The target is a DUF6922 domain-containing protein from Candidatus Shapirobacteria, and the sequence used may be one domain of it. Its site is mostly helical, with acidic residues beside a hydrophobic, partly aromatic patch.

Target sequence: MGLPKFFQSCFPSYDLTRLNIKKDKNLIVTQILNFGTEKEIEWLGKNYSQEEIEEVVRFPISGMWMKSVLLYWLNIFGIKISQNNLGKAIINLNSI

Starting nanobody (VHH): EVQLVESGGGLVQAGGSLRLSCVASGIISSSRAMAWYRQPPGNERDWVATILSTLKFYADSVKGRFTVSRDNAKNTLYLQMNSLEPEDTATYYCWDNETQIWGQGTLVTVSS

Predicted complex (target, then binder):
């Protein structure tokens, strides 16, 4: 099952037809939480439980997170991660 | 200037219900998330519920009893609290993620 076409802006370097809701959960949740519009966030809630979203925040994909977004969700779910792991998760906008 | 004003707190018997309101005054930029927190007497402020667009998240201690909702036309966040317990006694605060602003709080006291 692929993602609806309106998600393309959340996944600018991805082929939406190759994303799988179950296999690619970590990527899909990460991208929608960071870049999603209201419609994409609504879709997220219909397709994943709070526990599934919580898990993605607990084990954040390296280099994929806006700092303010990740810190917010870590605080909301009461999850503590090391400063090193936090730093690894954050998008570095100055990278070439 | 943006302000958040909570209301609806009061004294209620265990098993009872209350609905809290949080009215935003002034201009609010598009907010993706608003939340309720509570601070029990002598304790730290604890997260209760968050609404993000239509997504609703709850702390385990309130799941099934509390419902967060929002009326965007009225700039109002709600917390419907059912089956109240003495442990729910706290000052309840509204919070807006985009502006990082807190309300002044509204006291809820649940008696046995």
């Amino acid at each position: 099952m692929g993602l609806p076409k309106f998600f393309q802006s959340c996944f600018p370097s991805y082929d939406l037809t190759r994303l799988n809701i179950k296999k690619d959960k970590n990527l899909i949740v990460t991208q929608i939480l960071n870049f999603g519009t209201e419609k994409e966030i609504e879709w997220l809630g219909k397709n994943y439980s709070q526990e599934e979203i919580e898990e993605v925040v607990r084990f954040p994909i390296s280099g994929m997170w806006m700092k303010s977004v990740l810190l917010y969700w870590l605080n909301i779910f009461g999850i503590k991660i090391s400063q090193n792991n936090l730093g690894k998760a954050i998008i570095n906008l100055n990278s070439i | 200037e943006v302000q958040l004003v909570e209301s609806g707190g009061g004294l209620v018997q265990a098993g009872g219900s209350l609905r809290l309101s949080c009215v935003a005054s002034g201009i609010i930029s598009s907010s993706r998330a608003m939340a309720w927190y509570r601070q029990p007497p002598g304790n730290e402020r604890d997260w209760v519920a968050t609404i993000l667009s239509t997504l609703k998240f709850y702390a385990d201690s309130v799941k099934g009893r509390f419902t967060v909702s929002r009326d965007n036309a009225k700039n109002t966040l709600y917390l419907q609290m059912n089956s109240l317990e003495p442990e729910d006694t706290a000052t309840y605060y509204c919070w807006d993620n985009e502006t990082q602003i807190w309300g002044q709080g509204t006291l809820v006291t649940v008696s046995s």

Numbering runs sequentially along each chain rather than by an antibody scheme. All structures and binding effects are computed, not measured.

At the start, the binder's CDR2 lies across target E38, I41, E42, G45, Q50, I53, W73 and F77. Binder A33, W95 and N97 rest on target Y72, while framework Y37 and W47 meet target I76 and framework K63 pairs with target E51. Each trial is compared with the reference, meaning the best design so far.

## Trial 1: CDR2

T50→S + T54→S + F57→Y is predicted to bind better and becomes the reference. The pose shifts. Where T50 only grazed target Y72 and I76, S50 packs against I76 and hydrogen-bonds to its backbone. S54 trades packing on target E42 for a hydrogen bond, and Y57 keeps target Q50 and F77 but leaves I53 and W73. Binder Y37 and W47 gain bonds to the backbone of target N75 and I76, respectively. Smaller hydroxyl side chains may allow closer seating, though no mutation is isolated.

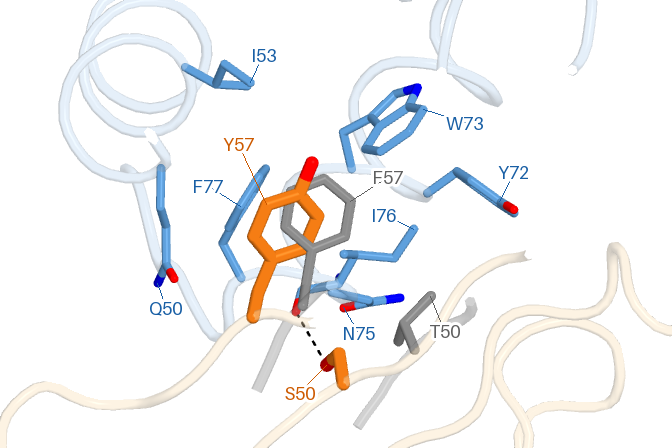
F57→Y and T50→S near target Q50, I76 and F77, with old side chains gray, new ones orange and target residues blue. Each close-up shows one of several predicted models, with close polar atoms joined by dashes; only those that persist from model to model count as bonds in the text.

## Trial 2: CDR1 and CDR2

A33→V + Y58→F gives a large predicted loss, and no reliable pose emerges. A33 sat against target Y72 and I76, where a branched valine may not fit. Y58 bonded to target Q50 through its backbone, which phenylalanine retains, so that contact does not explain the result.

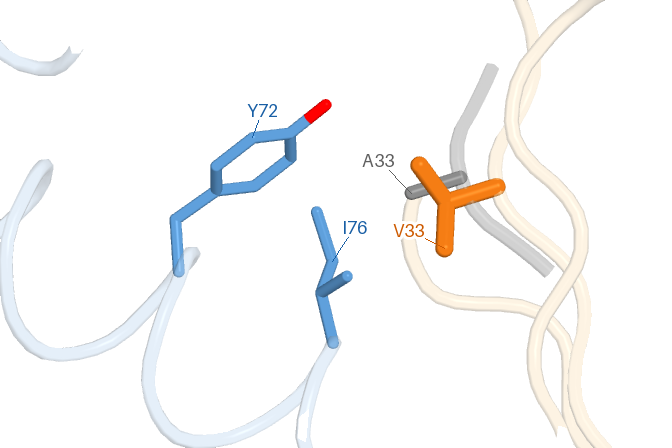
A33→V beside target Y72 and I76.

## Trial 3: CDR1 and CDR2

S30→E + S50→I + S54→F is computed to be strongly unfavorable, leaving the binder's placement uncertain. Neither isoleucine nor phenylalanine can replace the serine hydroxyls facing target I76 and E42. Position 30, previously just brushing target E38, also brings a like charge toward it.

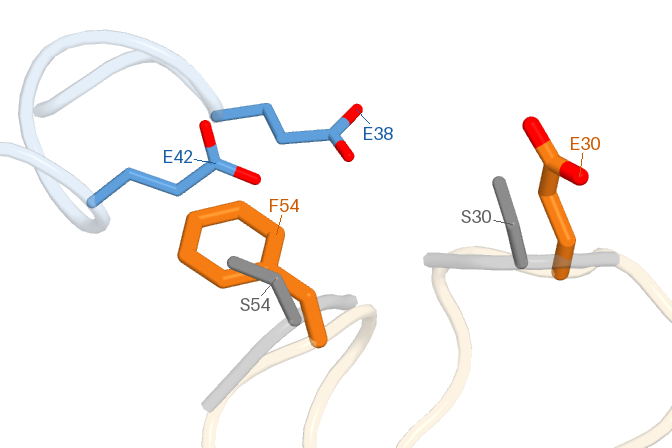
S54→F and S30→E with target E42 and E38, the variant overlaid on the earlier pose.

## Trial 4: CDR2

With S50→T + Y57→H, the design is expected to be a much weaker binder and has no dependable pose. Threonine keeps a hydroxyl, but its methyl group may hinder the approach to target I76. Histidine offers target Q50 and F77 a smaller, more polar ring than tyrosine.

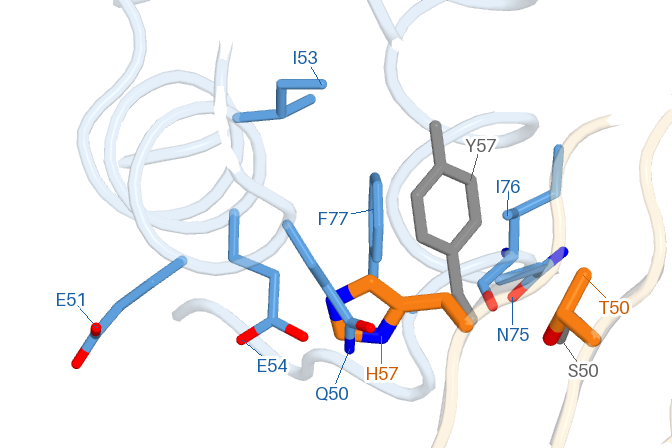
Y57→H and S50→T near target Q50, I76 and F77, the variant overlaid on the earlier pose.

## Trial 5: CDR2

S53→K + Y57→D + Y58→F is predicted to bind far worse, with no convincing placement. S53 hydrogen-bonded to target E38 and E42; lysine complements their charge but may be too long there. Aspartate replaces the ring against target F77 with a charge, which could also account for the loss.

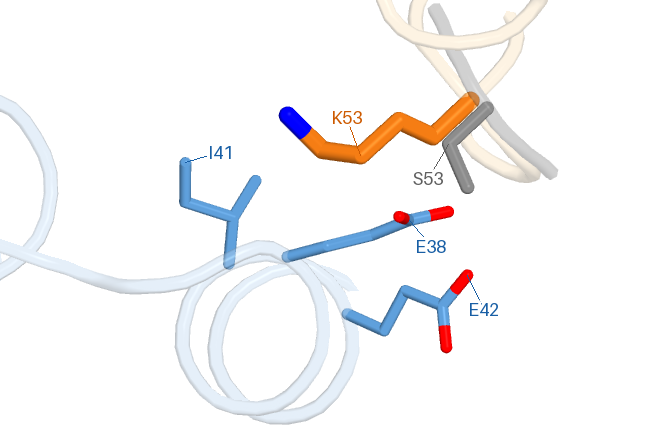
S53→K beside target E38, I41 and E42, the variant overlaid on the earlier pose.

## Trial 6: CDR1 and CDR2

R32→L + L52→V yields a predicted gain and is carried forward as the reference. R32 had no stable contact in the previous reference, whereas L32 packs against target E38. V52 keeps leucine's contact with target W73 and adds I76, and binder E98 now packs on and hydrogen-bonds to target Y72. Both new side chains are compact and nonpolar, suggesting a better fit of shape.

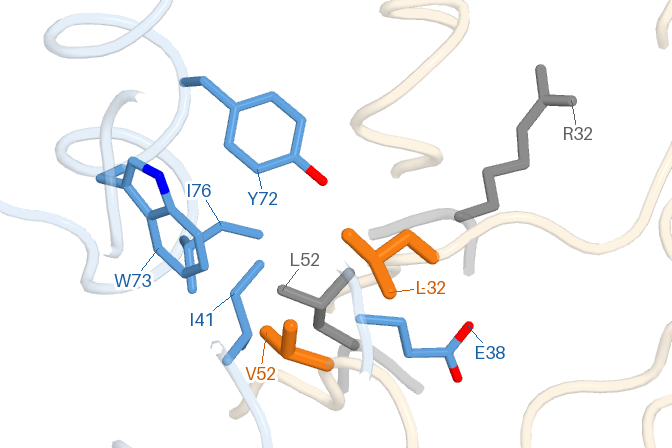
L52→V and R32→L with target E38, W73 and I76.

## Trial 7: CDR2 and CDR3

S50→T + L55→D + E98→P is computed to be highly unfavorable, and the pose becomes unreliable. L55 covered target I41, E42 and G45, so aspartate would put a negative charge between a nonpolar surface and an acid. Proline cannot make E98's side-chain bond to target Y72, and threonine again adds bulk near target I76.

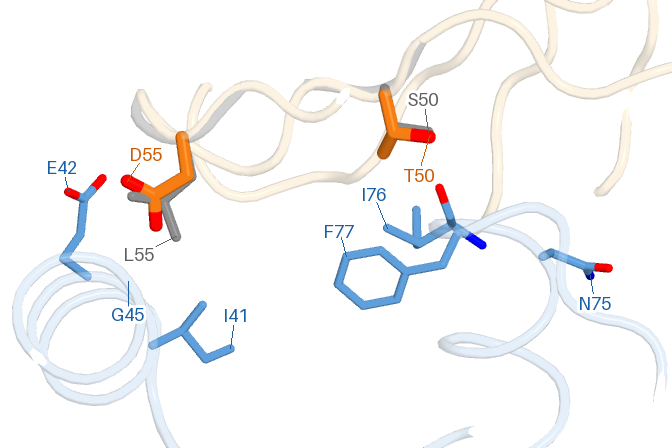
L55→D and S50→T near target I41, E42, G45 and I76, the variant overlaid on the earlier pose.

## Trial 8: CDR1 and CDR2

L32→G + Y57→W is predicted to bind worse. Glycine gives up the packing on target E38. W57 adds target W73 and I76 to tyrosine's contacts, but binder W47 loses its packing on I76 and N97 its bond to the target Y72 backbone. The larger ring may gain its contacts at its neighbors' expense.

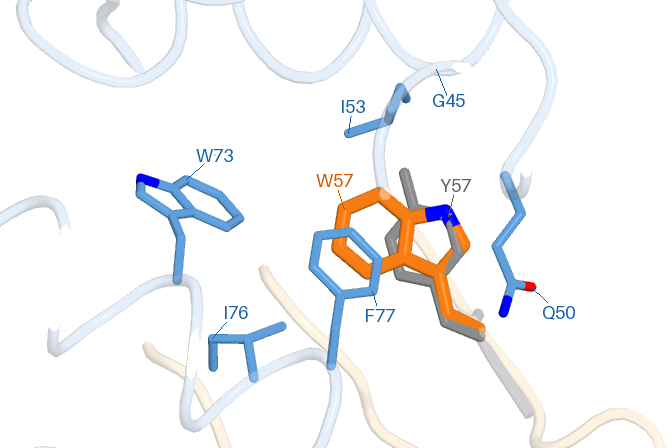
Y57→W among target Q50, W73, I76 and F77.

## Trial 9: CDR1 and CDR3

S30→R + W95→N is computed to be favorable, and this variant takes over as the reference. S30 had no lasting contact, while R30 forms a salt bridge with target E38. N95 hydrogen-bonds to target N75, which tryptophan only skimmed, and binder Y37 and N97 gain bonds to N75 too. A small amide probably suits this polar spot better than a bulky ring, although the salt bridge may share the credit.

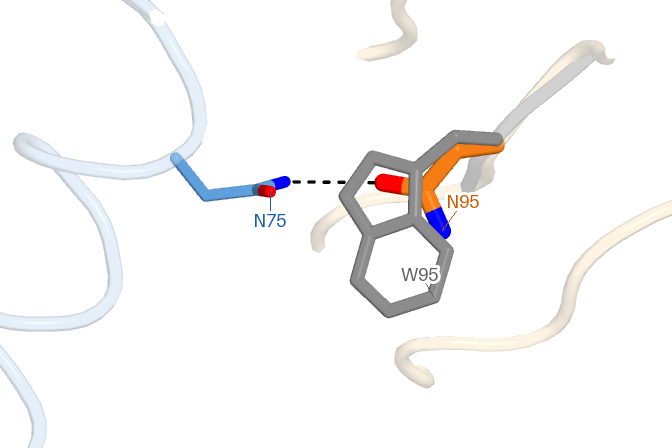
W95→N beside target N75.

## Trial 10: CDR1 and CDR2

R30→L + S50→D produces a large predicted loss, with no trustworthy pose. Leucine cannot form the salt bridge with target E38. Aspartate, normally unable to donate a hydrogen bond, would place a charge where serine fitted against target I76 and its backbone.

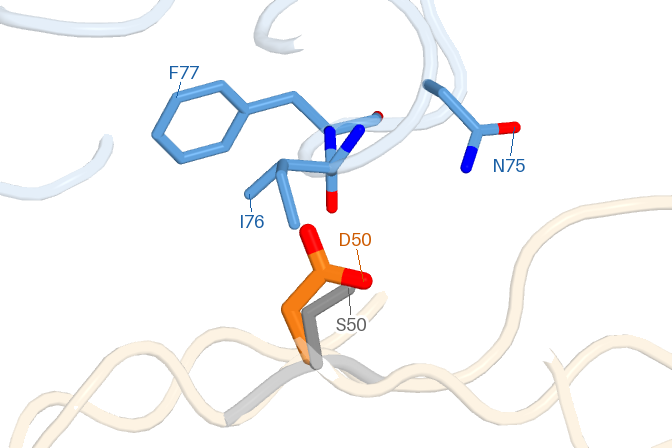
S50→D near target N75, I76 and F77, the variant overlaid on the earlier pose.

## Trial 11: CDR1 and CDR2

A33→I + S54→Y + L55→K is expected to be a far weaker binder, and its position on the target is unresolved. Isoleucine and tyrosine may crowd the close contacts of A33 with target I76 and S54 with target E42. Lysine brings a charge to leucine's seat on target I41 and G45.

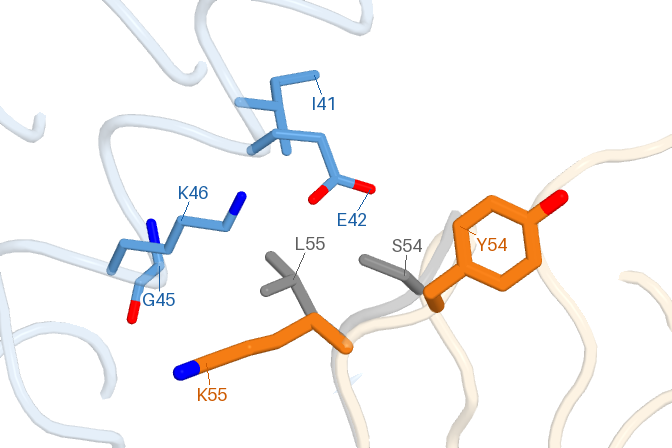
L55→K and S54→Y near target I41, E42 and G45, the variant overlaid on the earlier pose.

## Trial 12: CDR1 and CDR2

For A33→P + L55→E + Y57→F, the predicted loss is large. P33 leaves target I76 and only grazes Y72. E55 retains target I41 but exchanges G45 for the like-charged E42, and binder R30 and L32 both lose target E38. F57 keeps tyrosine's contacts, so the other mutations are likelier causes.

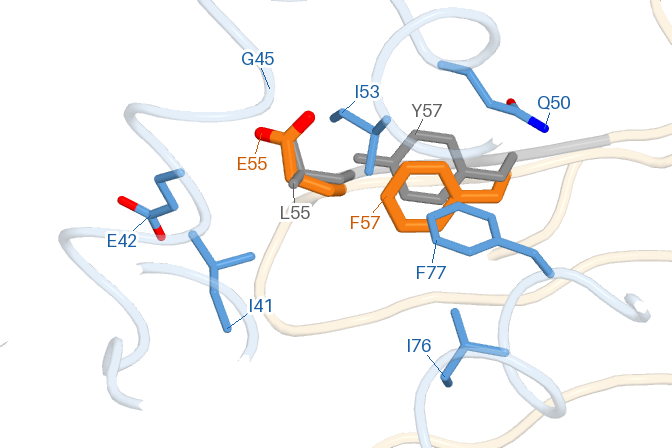
Y57→F and L55→E with target I41, E42, Q50 and F77.

## Trial 13: CDR2 and CDR3

S54→R + N97→L is predicted to bind much worse. Despite its opposite charge, R54 hardly reaches target E42, to which S54 was hydrogen-bonded. L97 still packs on target N75 and I76 but lacks asparagine's bonds to N75 and the Y72 backbone. Binder Y37 and N95 lose side-chain bonds to N75 too, suggesting that these polar contacts support one another.

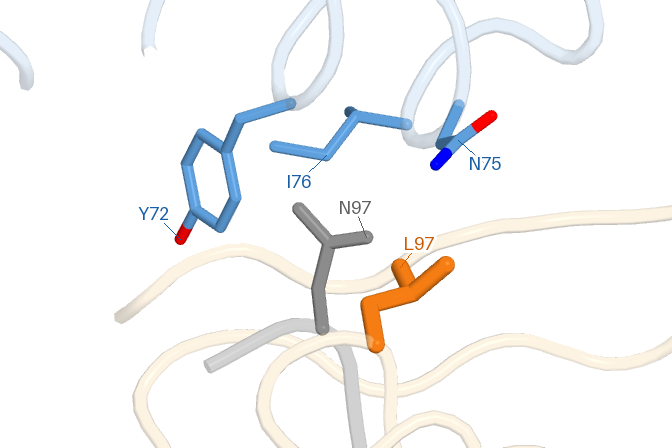
N97→L beside target Y72, N75 and I76.

## Trial 14: CDR1 and CDR3

R30→S + N97→F is computed to be unfavorable. Returning to serine removes the salt bridge with target E38. F97 preserves packing on target Y72, N75 and I76 but makes no hydrogen bonds, and bonds from binder Y37, N95 and E98 also disappear. Packing alone seems a poor substitute for the amide.

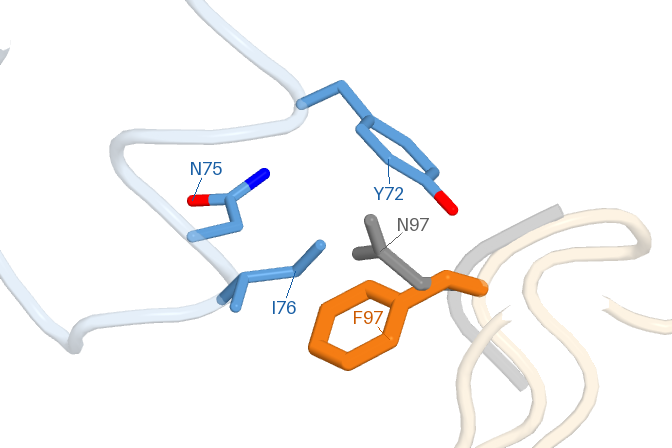
N97→F against target Y72, N75 and I76.

## Trial 15: CDR2

S50→L + Y57→T is expected to be a much weaker binder, and no clear pose is found. Leucine adds bulk and removes the hydroxyl next to target I76, while threonine offers little surface to target Q50 and F77. Every replacement of S50 so far has coincided with an uncertain pose, though always alongside other mutations.

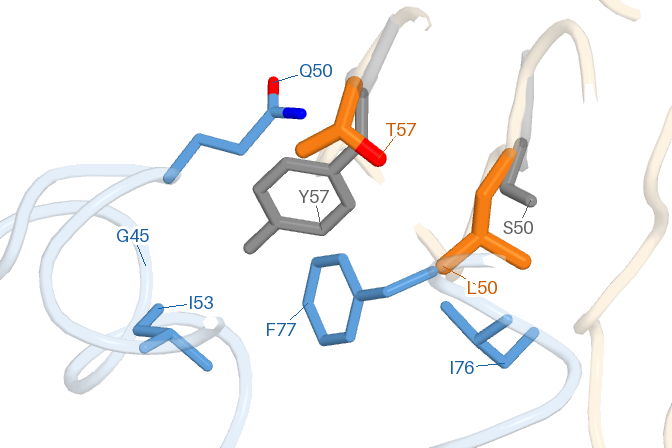
Y57→T and S50→L near target Q50, I76 and F77, the variant overlaid on the earlier pose.

## Trial 16: CDR2

L55→F + Y57→G leads to a large predicted loss. F55 extends beyond target I41 and G45 to I53, W73 and F77, apparently entering space vacated by tyrosine, while G57 only skims target I76 and F77. The pose shifts: binder R30 switches from target E38 to E42, L32 loses E38, and A33 loses I76. The wider reach of F55 does not appear to compensate.

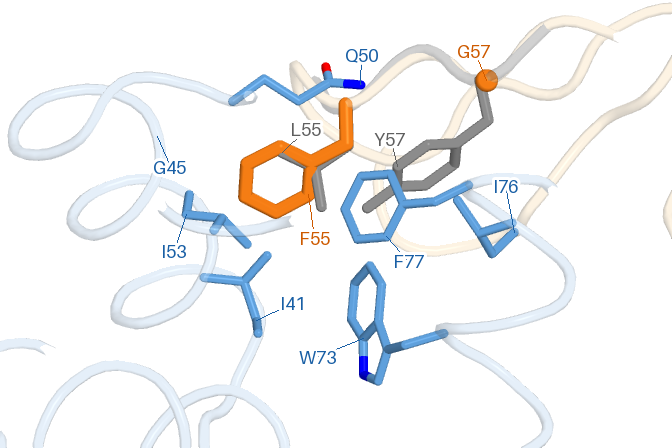
L55→F and Y57→G among target I41, I53, W73 and F77, the old binder overlaid on the new pose.

## Trial 17: CDR1 and CDR2

L32→N + Y57→V is predicted to bind far worse. N32 does not maintain leucine's contact with target E38. V57 still meets target Q50 and F77 and adds I76, so its own contacts explain little. Elsewhere, the salt bridges from binder R30 to target E38 and binder E44 to target K80 vanish, suggesting a wider loosening.

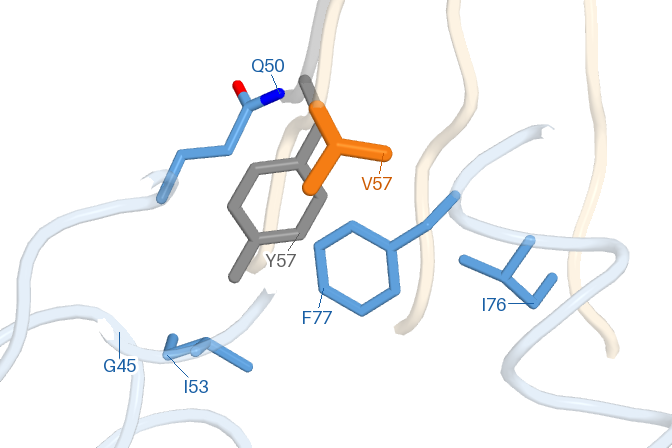
Y57→V near target Q50, I76 and F77.

## Trial 18: CDR1 and CDR3

A33→P + N97→Y is computed to be strongly unfavorable. P33 moves from target I76 to Y72, and Y97 keeps only packing on Y72, without asparagine's hydrogen bonds. Binder N95 loses its bond to target N75, and R30 and L32 again lose target E38. The latter loss accompanies both proline variants, so proline may distort CDR1.

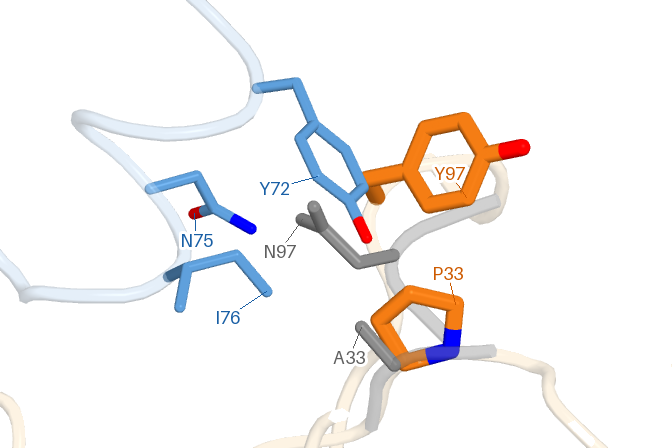
N97→Y and A33→P with target Y72, N75 and I76.

## The final design and what the target favors

The best design is the reference from trial 9, carrying S30→R + R32→L + T50→S + L52→V + T54→S + F57→Y + W95→N. It is predicted to bind far better than the start, and its interface is modelled with confidence.

Final sequence: EVQLVESGGGLVQAGGSLRLSCVASGIISRSLAMAWYRQPPGNERDWVASIVSSLKYYADSVKGRFTVSRDNAKNTLYLQMNSLEPEDTATYYCNDNETQIWGQGTLVTVSS

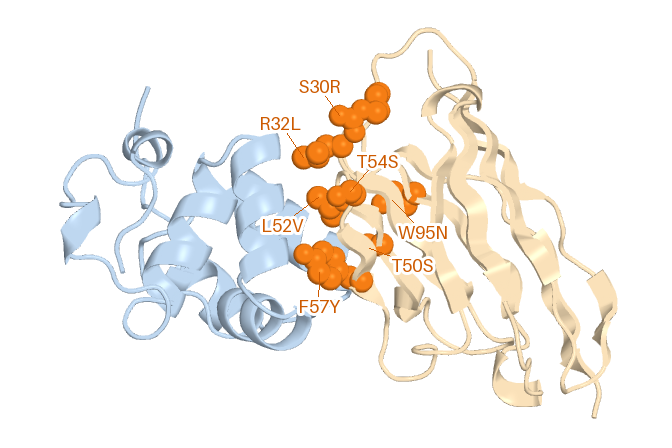
The final complex, with the target pale blue, the binder pale orange and side chains that differ from the start as orange spheres.

Every trial combines mutations, so preferences at single positions are inferences. Around target W73, I76 and F77, the predictions favor a close fit: alanine at binder position 33, serine at 50, valine at 52 and tyrosine at 57. Leucine at 55 covers the neighboring target I41 and G45.

At target E38 and E42, they favor arginine at binder position 30, leucine at 32 and short hydrogen-bonding serines at 53 and 54. At target Y72 and N75, they favor a polar network of binder N95, N97, E98 and Y37. The unmutated framework also contributes, with W47 on target I76 to G78 and salt bridges from E44 and K63 to target K80 and E51.

The predictions argue against added bulk at binder positions 33, 50 and 54, proline at 33, charge at 55, small side chains or tryptophan at 57, and leucine or aromatic rings at 97. Positive charge appears useful at position 30, but variants placing it at 53, 54 or 55 are all expected to be much weaker binders, despite the acids nearby.